# Point mutations in a minibinder against Listeria FliJ

The binder covers a long, almost entirely helical surface of the flagellar protein FliJ from Listeria. Two helical stretches of the target form this site, which mixes aliphatic, aromatic and methionine side chains with polar and charged ones.

Target sequence: MTEESRRIRRKQEEEEAVFLREKQGLMNQGEALYQQKIETIRALDDLADRTRYYLQDFVADRSDLNQAFHMIGSASDEVTMVYRKEEDALTYKIEELEKKHRKKQAEYEQELLDTRGEQ

The starting design is an 85-residue minibinder that meets this surface through helix 1, helix 3 and the loop leading into helix 3.

Starting sequence: SLVEKMEILLINAALIARALDEGDEELLEESLEKVRETAKEIKKENIILFKVVRKLLKKFIRLKAKKKESADEGVELIDEIFDDV

The two are predicted to dock like this:
Amino acid sequence: MTEESRRIRRKQEEEEAVFLREKQGLMNQGEALYQQKIETIRALDDLADRTRYYLQDFVADRSDLNQAFHMIGSASDEVTMVYRKEEDALTYKIEELEKKHRKKQAEYEQELLDTRGEQ
Amino acid sequence: SLVEKMEILLINAALIARALDEGDEELLEESLEKVRETAKEIKKENIILFKVVRKLLKKFIRLKAKKKESADEGVELIDEIFDDV
Repeated sequence: MTEESRRIRRKQEEEEAVFLREKQGLMNQGEALYQQKIETIRALDDLADRTRYYLQDFVADRSDLNQAFHMIGSASDEVTMVYRKEEDALTYKIEELEKKHRKKQAEYEQELLDTRGEQ
Repeated sequence: SLVEKMEILLINAALIARALDEGDEELLEESLEKVRETAKEIKKENIILFKVVRKLLKKFIRLKAKKKESADEGVELIDEIFDDV
């Protein structure tokens, strides 16, 4: 193994270390995003339940109660859509990172082959 | 908890609507301060819920206010608070 081959392998190892660190960061963001989504939806569901008791004291008819439930339901739908968009964006980022990594690794493997052919 | 904070916001939004309808300046200031405090807490915990709650409070004020001018003023006050925190 030549000095040039060792240098190329070290660069390859450094790229892999950077890739794994960046991928883990994105995976951690995805886990945090998922936990936040579950917490938010649960809080809105709990609010809907509690609002029934409070709105009975503040709302004189069924139309106002139905409007309040619609408001909370619409908020829950909006939250679900926002999180879905953010989850899709993270998936795309991870896929692009993996593609970039595969390309860089293939380039280093070709450099190693070229170095062996020169010897 | 997060549900308790949202509950506090809805209660105080109803109180804002009442205070504006009745011209009760003390109740209005107390209710606005409580909304401000609680909105800051939600923003720190969950920026997405913060944005959604802003819209929810404005709709709830329009539901509860008896006078159109009270509803319009209450909605403006909510936007000012949420822009500010």

All structures and binding outcomes here are computed, and none has been checked by experiment. Each step makes one mutation in the template, the best design so far, and is judged against it.

## 1. M6H

M6H, in binder helix 1, is predicted to impair binding. Met6 lies against a nonpolar patch formed by target Ala43, Leu44 and Leu47, whereas the histidine variant cannot be placed reliably on the target. A rigid, polar ring probably suits this patch less well than flexible methionine does. The starting design remains the template.

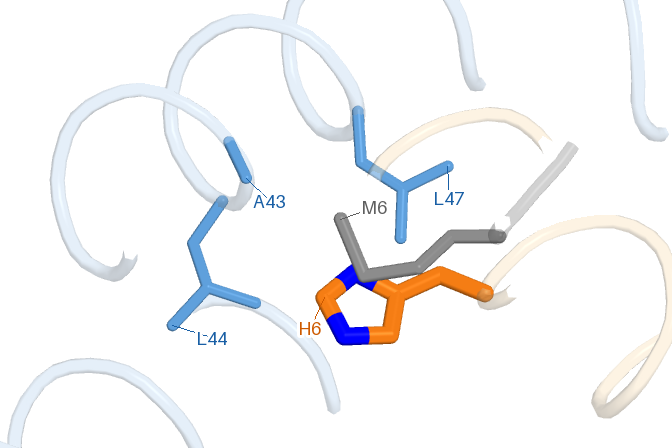
M6H, with the old side chain in gray, the new one in orange, and target Ala43, Leu44 and Leu47 in blue. Here and below, any dashes link polar atoms that lie close in one sampled model; only those that persist from model to model count as bonds in the text.

## 2. V3E

V3E, near the start of helix 1, is predicted to improve binding greatly. Val3 touches target Asp46, Leu47 and Arg50, while Glu3 rests on target Ala43 and Asp46, close to the latter's negative charge. These local contacts do not explain the gain.

Farther along the site, binder Asn46 gains a hydrogen bond to the backbone of target Gln36, the backbone of binder Ile47 bonds to the same glutamine, and binder Ile48 reaches target Leu33. The benefit may therefore come from a change in how the whole binder sits. V3E is carried forward.

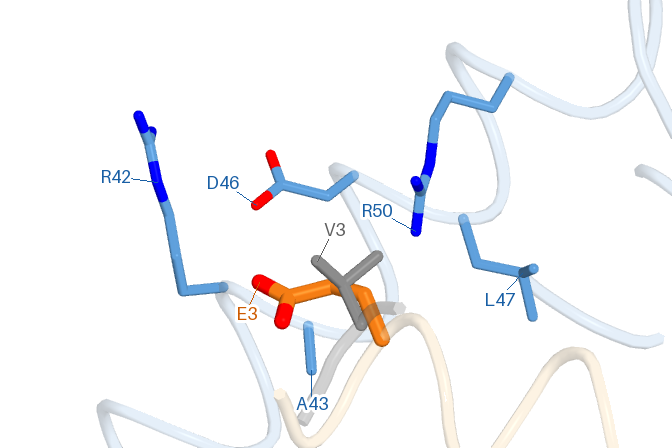
V3E beside target Arg42, Ala43, Asp46, Leu47 and Arg50.

## 3. N46S

With N46S, in the loop before helix 3, the design is far less likely to bind, by the model. Asn46 leans on target Gln36 and forms hydrogen bonds to its backbone and to target Thr40. The serine variant yields no dependable bound structure. Serine is shorter and lacks the amide, so it plausibly cannot bridge the same partners. The template keeps Asn46.

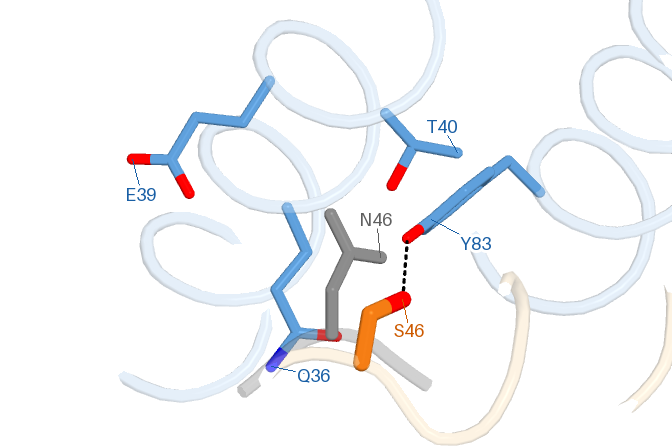
N46S with target Gln36, Glu39, Thr40 and Tyr83.

## 4. L56A

L56A, in helix 3, is predicted to be strongly deleterious. Leu56 rests on target Met71, and Ala56 still touches that residue along with target Ala75.

The wider interface rearranges. Binder Met6 loses target Ala43 and Leu44, and binder Leu10 trades target Leu47 for Met71. Binder Phe60 meets target Gln67, and binder Lys64 forms a salt bridge with target Asp64. The bulk of leucine may hold the binder at an angle that keeps helix 1 on its nonpolar patch. The mutation is dropped.

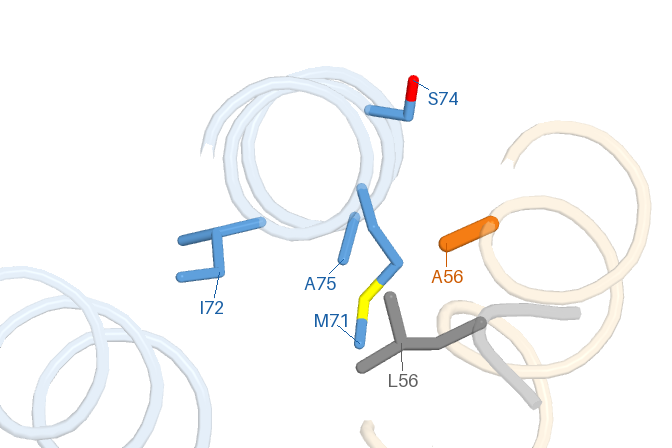
L56A facing target Met71, Ile72, Ser74 and Ala75.

## 5. N46Y

The loop mutation N46Y is predicted to impair binding. Tyr46 stays against target Gln36 and adds packing and a hydrogen bond with target Glu39, but gives up the asparagine's bonds to target Gln36 and Thr40. The backbone bond from binder Ile47 to target Gln36 also disappears. Binder Leu2 gains target Thr40 and Ala43, while binder Met6 loses target Ala43 and Leu47. The ring seems unable to reproduce the geometry of the small amide, and Asn46 stays.

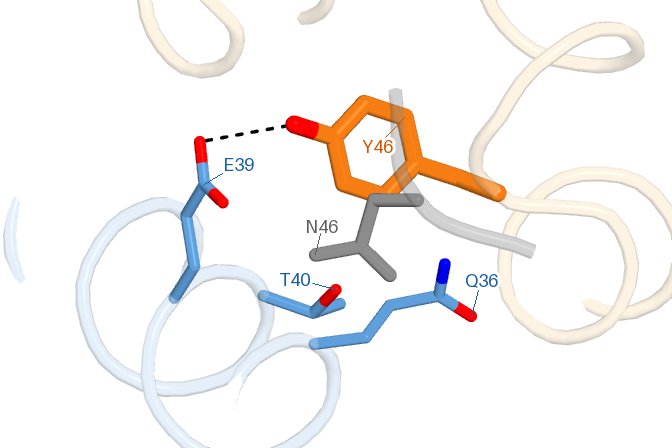
N46Y next to target Gln36, Glu39 and Thr40.

## 6. I47E

At the start of helix 3, I47E is predicted to be strongly deleterious. Ile47 engages target Gln36 through its backbone, while Glu47 makes no lasting contact with the target. Binder Asn46 loses its bond to the target Gln36 backbone and gains one to target Tyr83. Binder Met6 leaves target Ala43 and Leu44, although binder Leu2 picks up that alanine.

Because the original bond comes from the backbone, the side chain probably acts indirectly, perhaps by positioning this end of the helix. The template is unchanged.

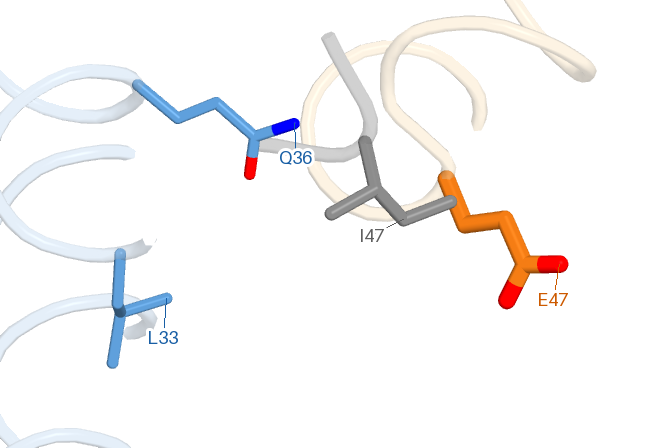
I47E near target Leu33 and Gln36.

## 7. I11R

I11R, in helix 1, is predicted to be neutral. Arginine lies against target Phe58 as isoleucine does, presumably using the nonpolar part of its long side chain. The salt bridge between binder Glu7 and target Arg50 is lost without an evident net cost. The template retains Ile11.

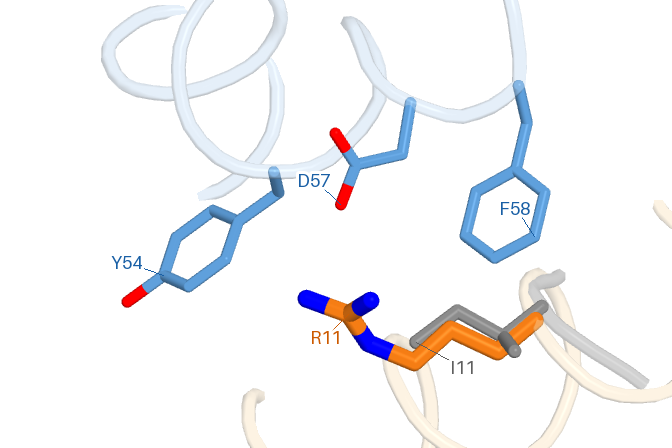
I11R with target Tyr54, Asp57 and Phe58.

## 8. L49H

By the model, L49H in helix 3 makes the design far less likely to bind. Leu49 sits against target Thr40 and also hydrogen-bonds to it through the backbone. With histidine there is no trustworthy model of the complex from which to read new contacts. The chains approach closely here, so a stiff, bulky ring may be hard to accommodate. The mutation is not kept.

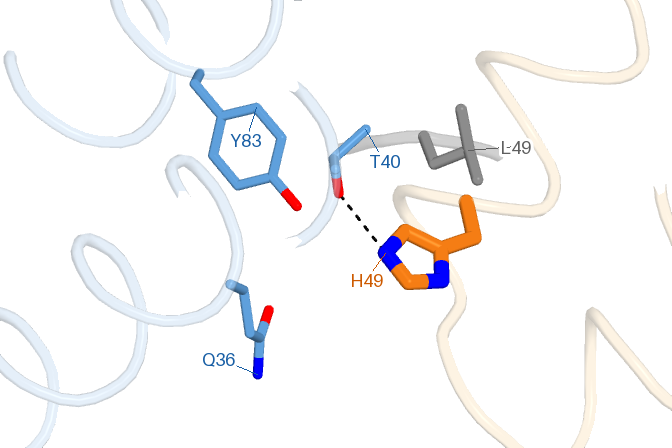
L49H among target Gln36, Thr40 and Tyr83.

## 9. I11K

I11K leaves predicted binding essentially unchanged. Lys11 preserves the contact between helix 1 and target Phe58. Like arginine, lysine carries its charge at the end of a hydrocarbon stem, which may stand in for isoleucine against the ring. The template stays as it is.

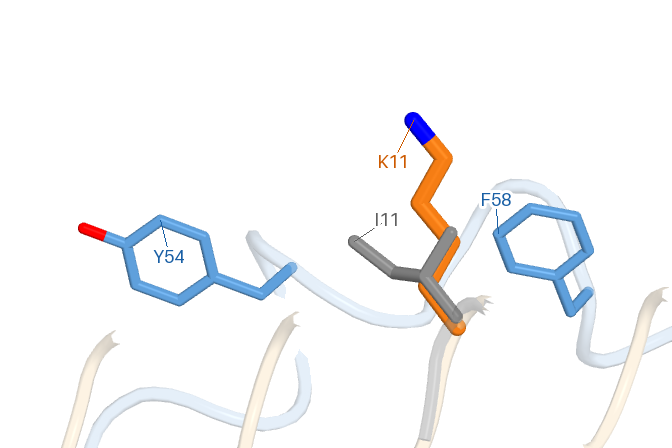
I11K beside target Tyr54 and Phe58.

## 10. E7W

E7W, in helix 1, is predicted to be neutral. Glu7 forms a salt bridge with target Arg50 and touches target Tyr54, whereas Trp7 spreads over target Leu47, Arg50 and Tyr54. Binder Glu3 also gains target Leu47, and binder Lys59 loses target Met71. The added packing may roughly offset the lost interactions. Glu7 is retained.

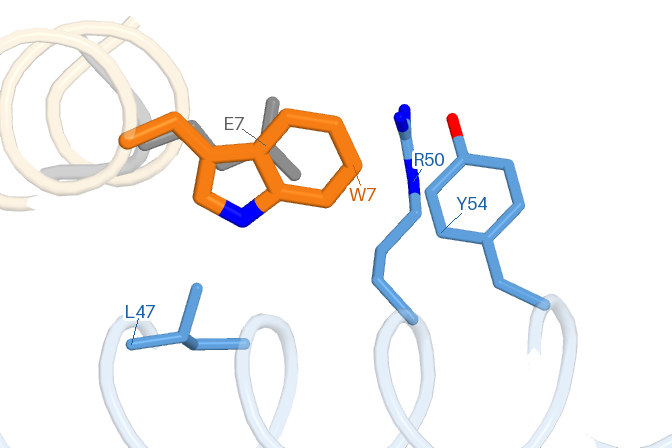
E7W against target Leu47, Arg50 and Tyr54.

## 11. I11Y

With I11Y, the design is about as likely to bind as the template, by the model. The contact of Ile11 with target Phe58 disappears, and Tyr11 finds no consistent partner on the target. This suggests that packing from this helix 1 position contributes little. The mutation is not adopted.

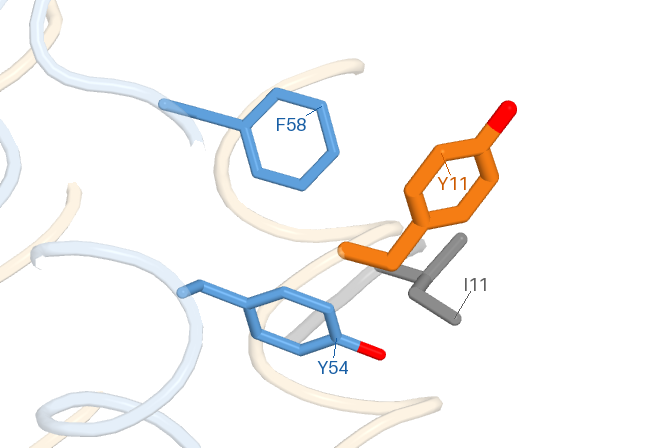
I11Y near target Tyr54 and Phe58.

## 12. K64F

K64F, in helix 3, is predicted to be beneficial. Lys64 donates a hydrogen bond to the backbone of target Phe58. Phe64 instead settles against target Leu55 and the target loop residue Val59. Binder Phe60 also gains target Leu55 and Ala68, and binder Leu10 reaches target Ile72.

The ring appears to extend a hydrophobic cluster, which can be worth more than a hydrogen bond for which water competes. K64F joins V3E in the template.

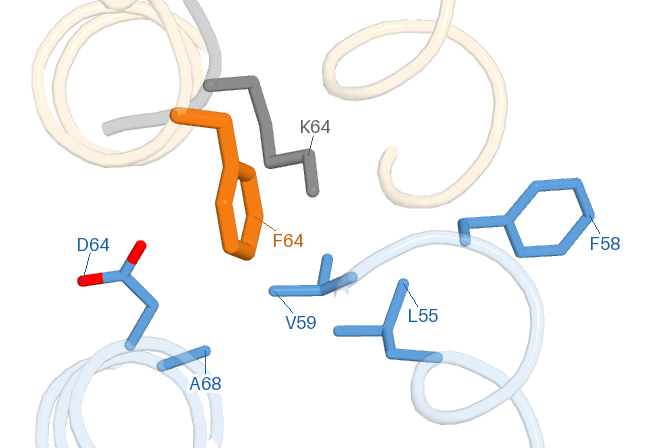
K64F with target Leu55, Phe58, Val59, Asp64 and Ala68.

## 13. I11F

On the updated template, I11F is predicted to be neutral. Ile11 contacts target Phe58, whereas Phe11 only grazes target Tyr54 and Leu55, and binder Ala14 takes up contact with target Phe58. Basic and aromatic replacements thus fare alike, consistent with a peripheral role for binder position 11. Isoleucine remains.

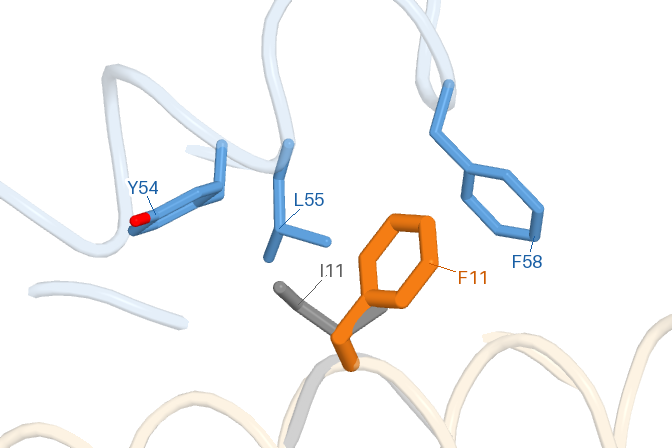
I11F alongside target Tyr54, Leu55 and Phe58.

## 14. N46S

N46S, now made in the template carrying Phe64, is predicted to be deleterious. Ser46 touches target Gln36 and hydrogen-bonds to target Tyr83, but lacks the asparagine's bonds to target Gln36 and Thr40.

Binder Ile47, Ile48 and Met6 lose their links to target Gln36, Leu33 and Leu44, respectively. New packing of binder Leu2 on target Thr40 and Ala43, and of binder Val52 on target Ala75, does not compensate. The penalty is smaller than in step 3, but again suggests that the amide anchors the loop. Asn46 is kept.

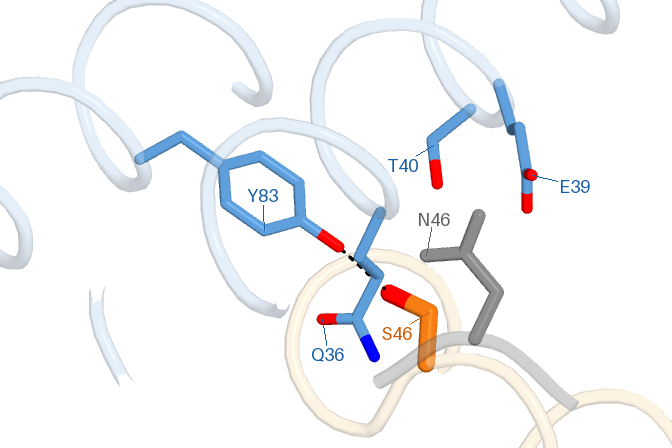
N46S beside target Gln36, Glu39, Thr40 and Tyr83.

## 15. I48Y

I48Y, early in helix 3, is predicted to impair binding. Ile48 spans both helical stretches of the target, touching Leu33, Gln36, Lys37 and Thr40 on one and Val82, Tyr83 and Glu86 on the other. Tyr48 keeps the second group but only Leu33 from the first.

Binder Asn46 and Ile47 lose their hydrogen bonds with target Gln36, and binder Lys51 leaves target Val82, though binder Leu2 and Ala14 gain contacts. The long, flat tyrosine probably fits between the helices less well than branched isoleucine. The template keeps Ile48.

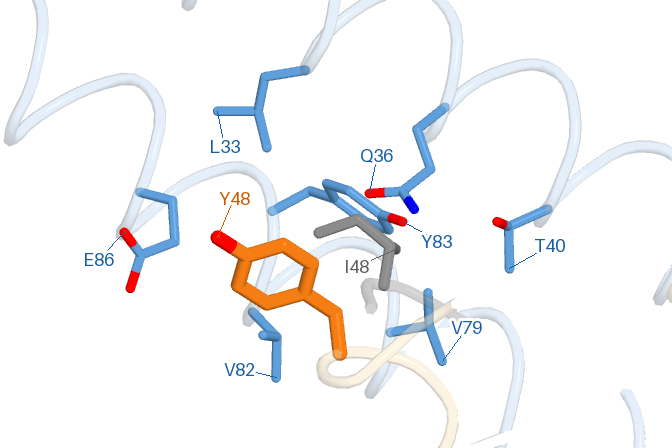
I48Y among target Leu33, Gln36, Thr40, Val79, Val82, Tyr83 and Glu86.

## 16. V52I

The conservative helix 3 mutation V52I makes the design less likely to bind, by the model. Val52 contacts target Glu78, Val79 and Val82, and Ile52 exchanges the last of these for target Ala75. The hydrogen bonds from binder Asn46 and Ile47 to target Gln36 are lost, as is the contact of binder Ile48 with target Leu33. Binder Asn46 bonds to target Tyr83, and binder Leu2 gains target Thr40 and Ala43. One extra methylene may be enough to shift the start of helix 3. Val52 stays.

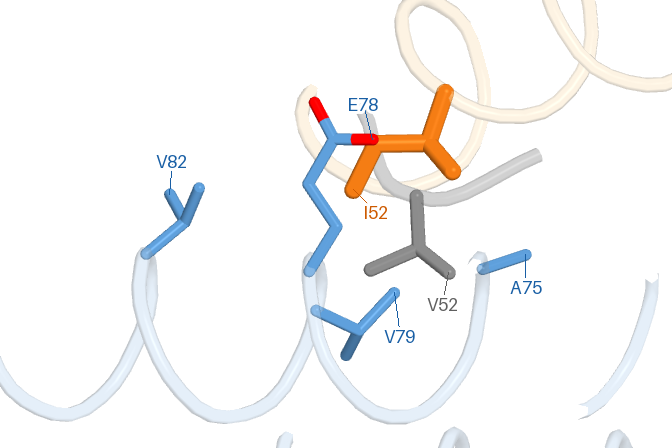
V52I facing target Ala75, Glu78, Val79 and Val82.

## 17. L49A

L49A, in helix 3, is predicted to improve binding. Ala49 still touches target Thr40, although without the backbone hydrogen bond that Leu49 makes. Binder Leu2 gains target Glu39 and Ala43, binder Glu7 gains target Leu47, and binder Ile48 loses target Lys37. Together with the histidine result, this suggests that space is limited here and that a small side chain lets the binder settle more easily. L49A is carried forward.

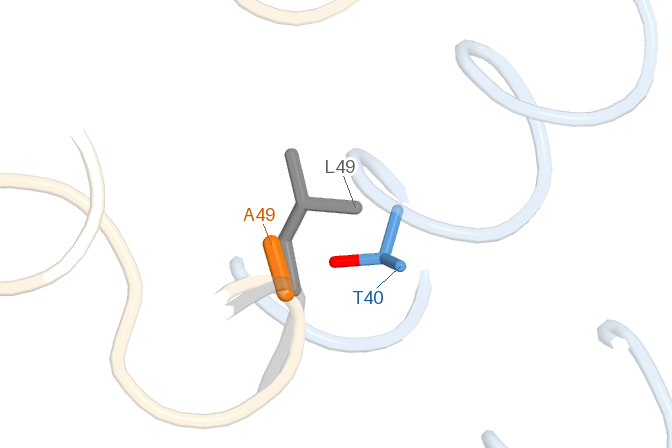
L49A next to target Thr40.

## The best design and what the target favors

The best design combines V3E, L49A and K64F. By the model, it is far more likely to bind than the starting design, and its interface is predicted with confidence.

Final sequence: SLEEKMEILLINAALIARALDEGDEELLEESLEKVRETAKEIKKENIIAFKVVRKLLKKFIRLFAKKKESADEGVELIDEIFDDV

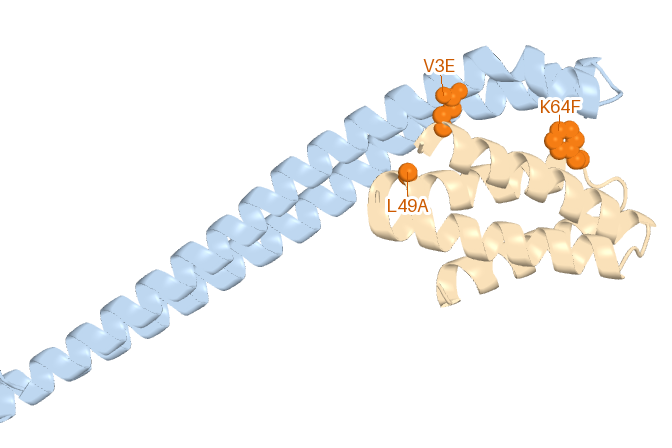
The final complex, with the target in pale blue, the binder in pale orange, and the side chains from V3E, L49A and K64F as orange spheres.

On binder helix 1, the predictions favor flexible, nonpolar Met6 over target Ala43, Leu44 and Leu47, with binder Leu10 extending the packing to target Ile72. Glutamate is preferred to valine at binder position 3. In the final complex, binder Glu3 and Glu7 both form salt bridges with target Arg50, although Glu3 remains near the like charge of target Asp46. Binder position 7 also accepts tryptophan, and position 11 tolerates every replacement tried.

Around the binder loop, the predictions favor the amide of Asn46 and aliphatic Ile47 and Ile48, followed by small Ala49 and compact Val52. This arrangement maintains hydrogen bonds to target Gln36, whose loss recurs among variants predicted to be deleterious. Farther along helix 3, larger hydrophobic side chains are favored: binder Leu56 on target Met71 and Ile72, and binder Phe64 by target Val59. Binder Phe60 and Leu63 pack between them but are not varied in this series.

The changes to avoid, according to the predictions, are histidine at binder position 6 or 49, serine or tyrosine at 46, glutamate at 47, added bulk at 48 or 52, and truncation to alanine at 56.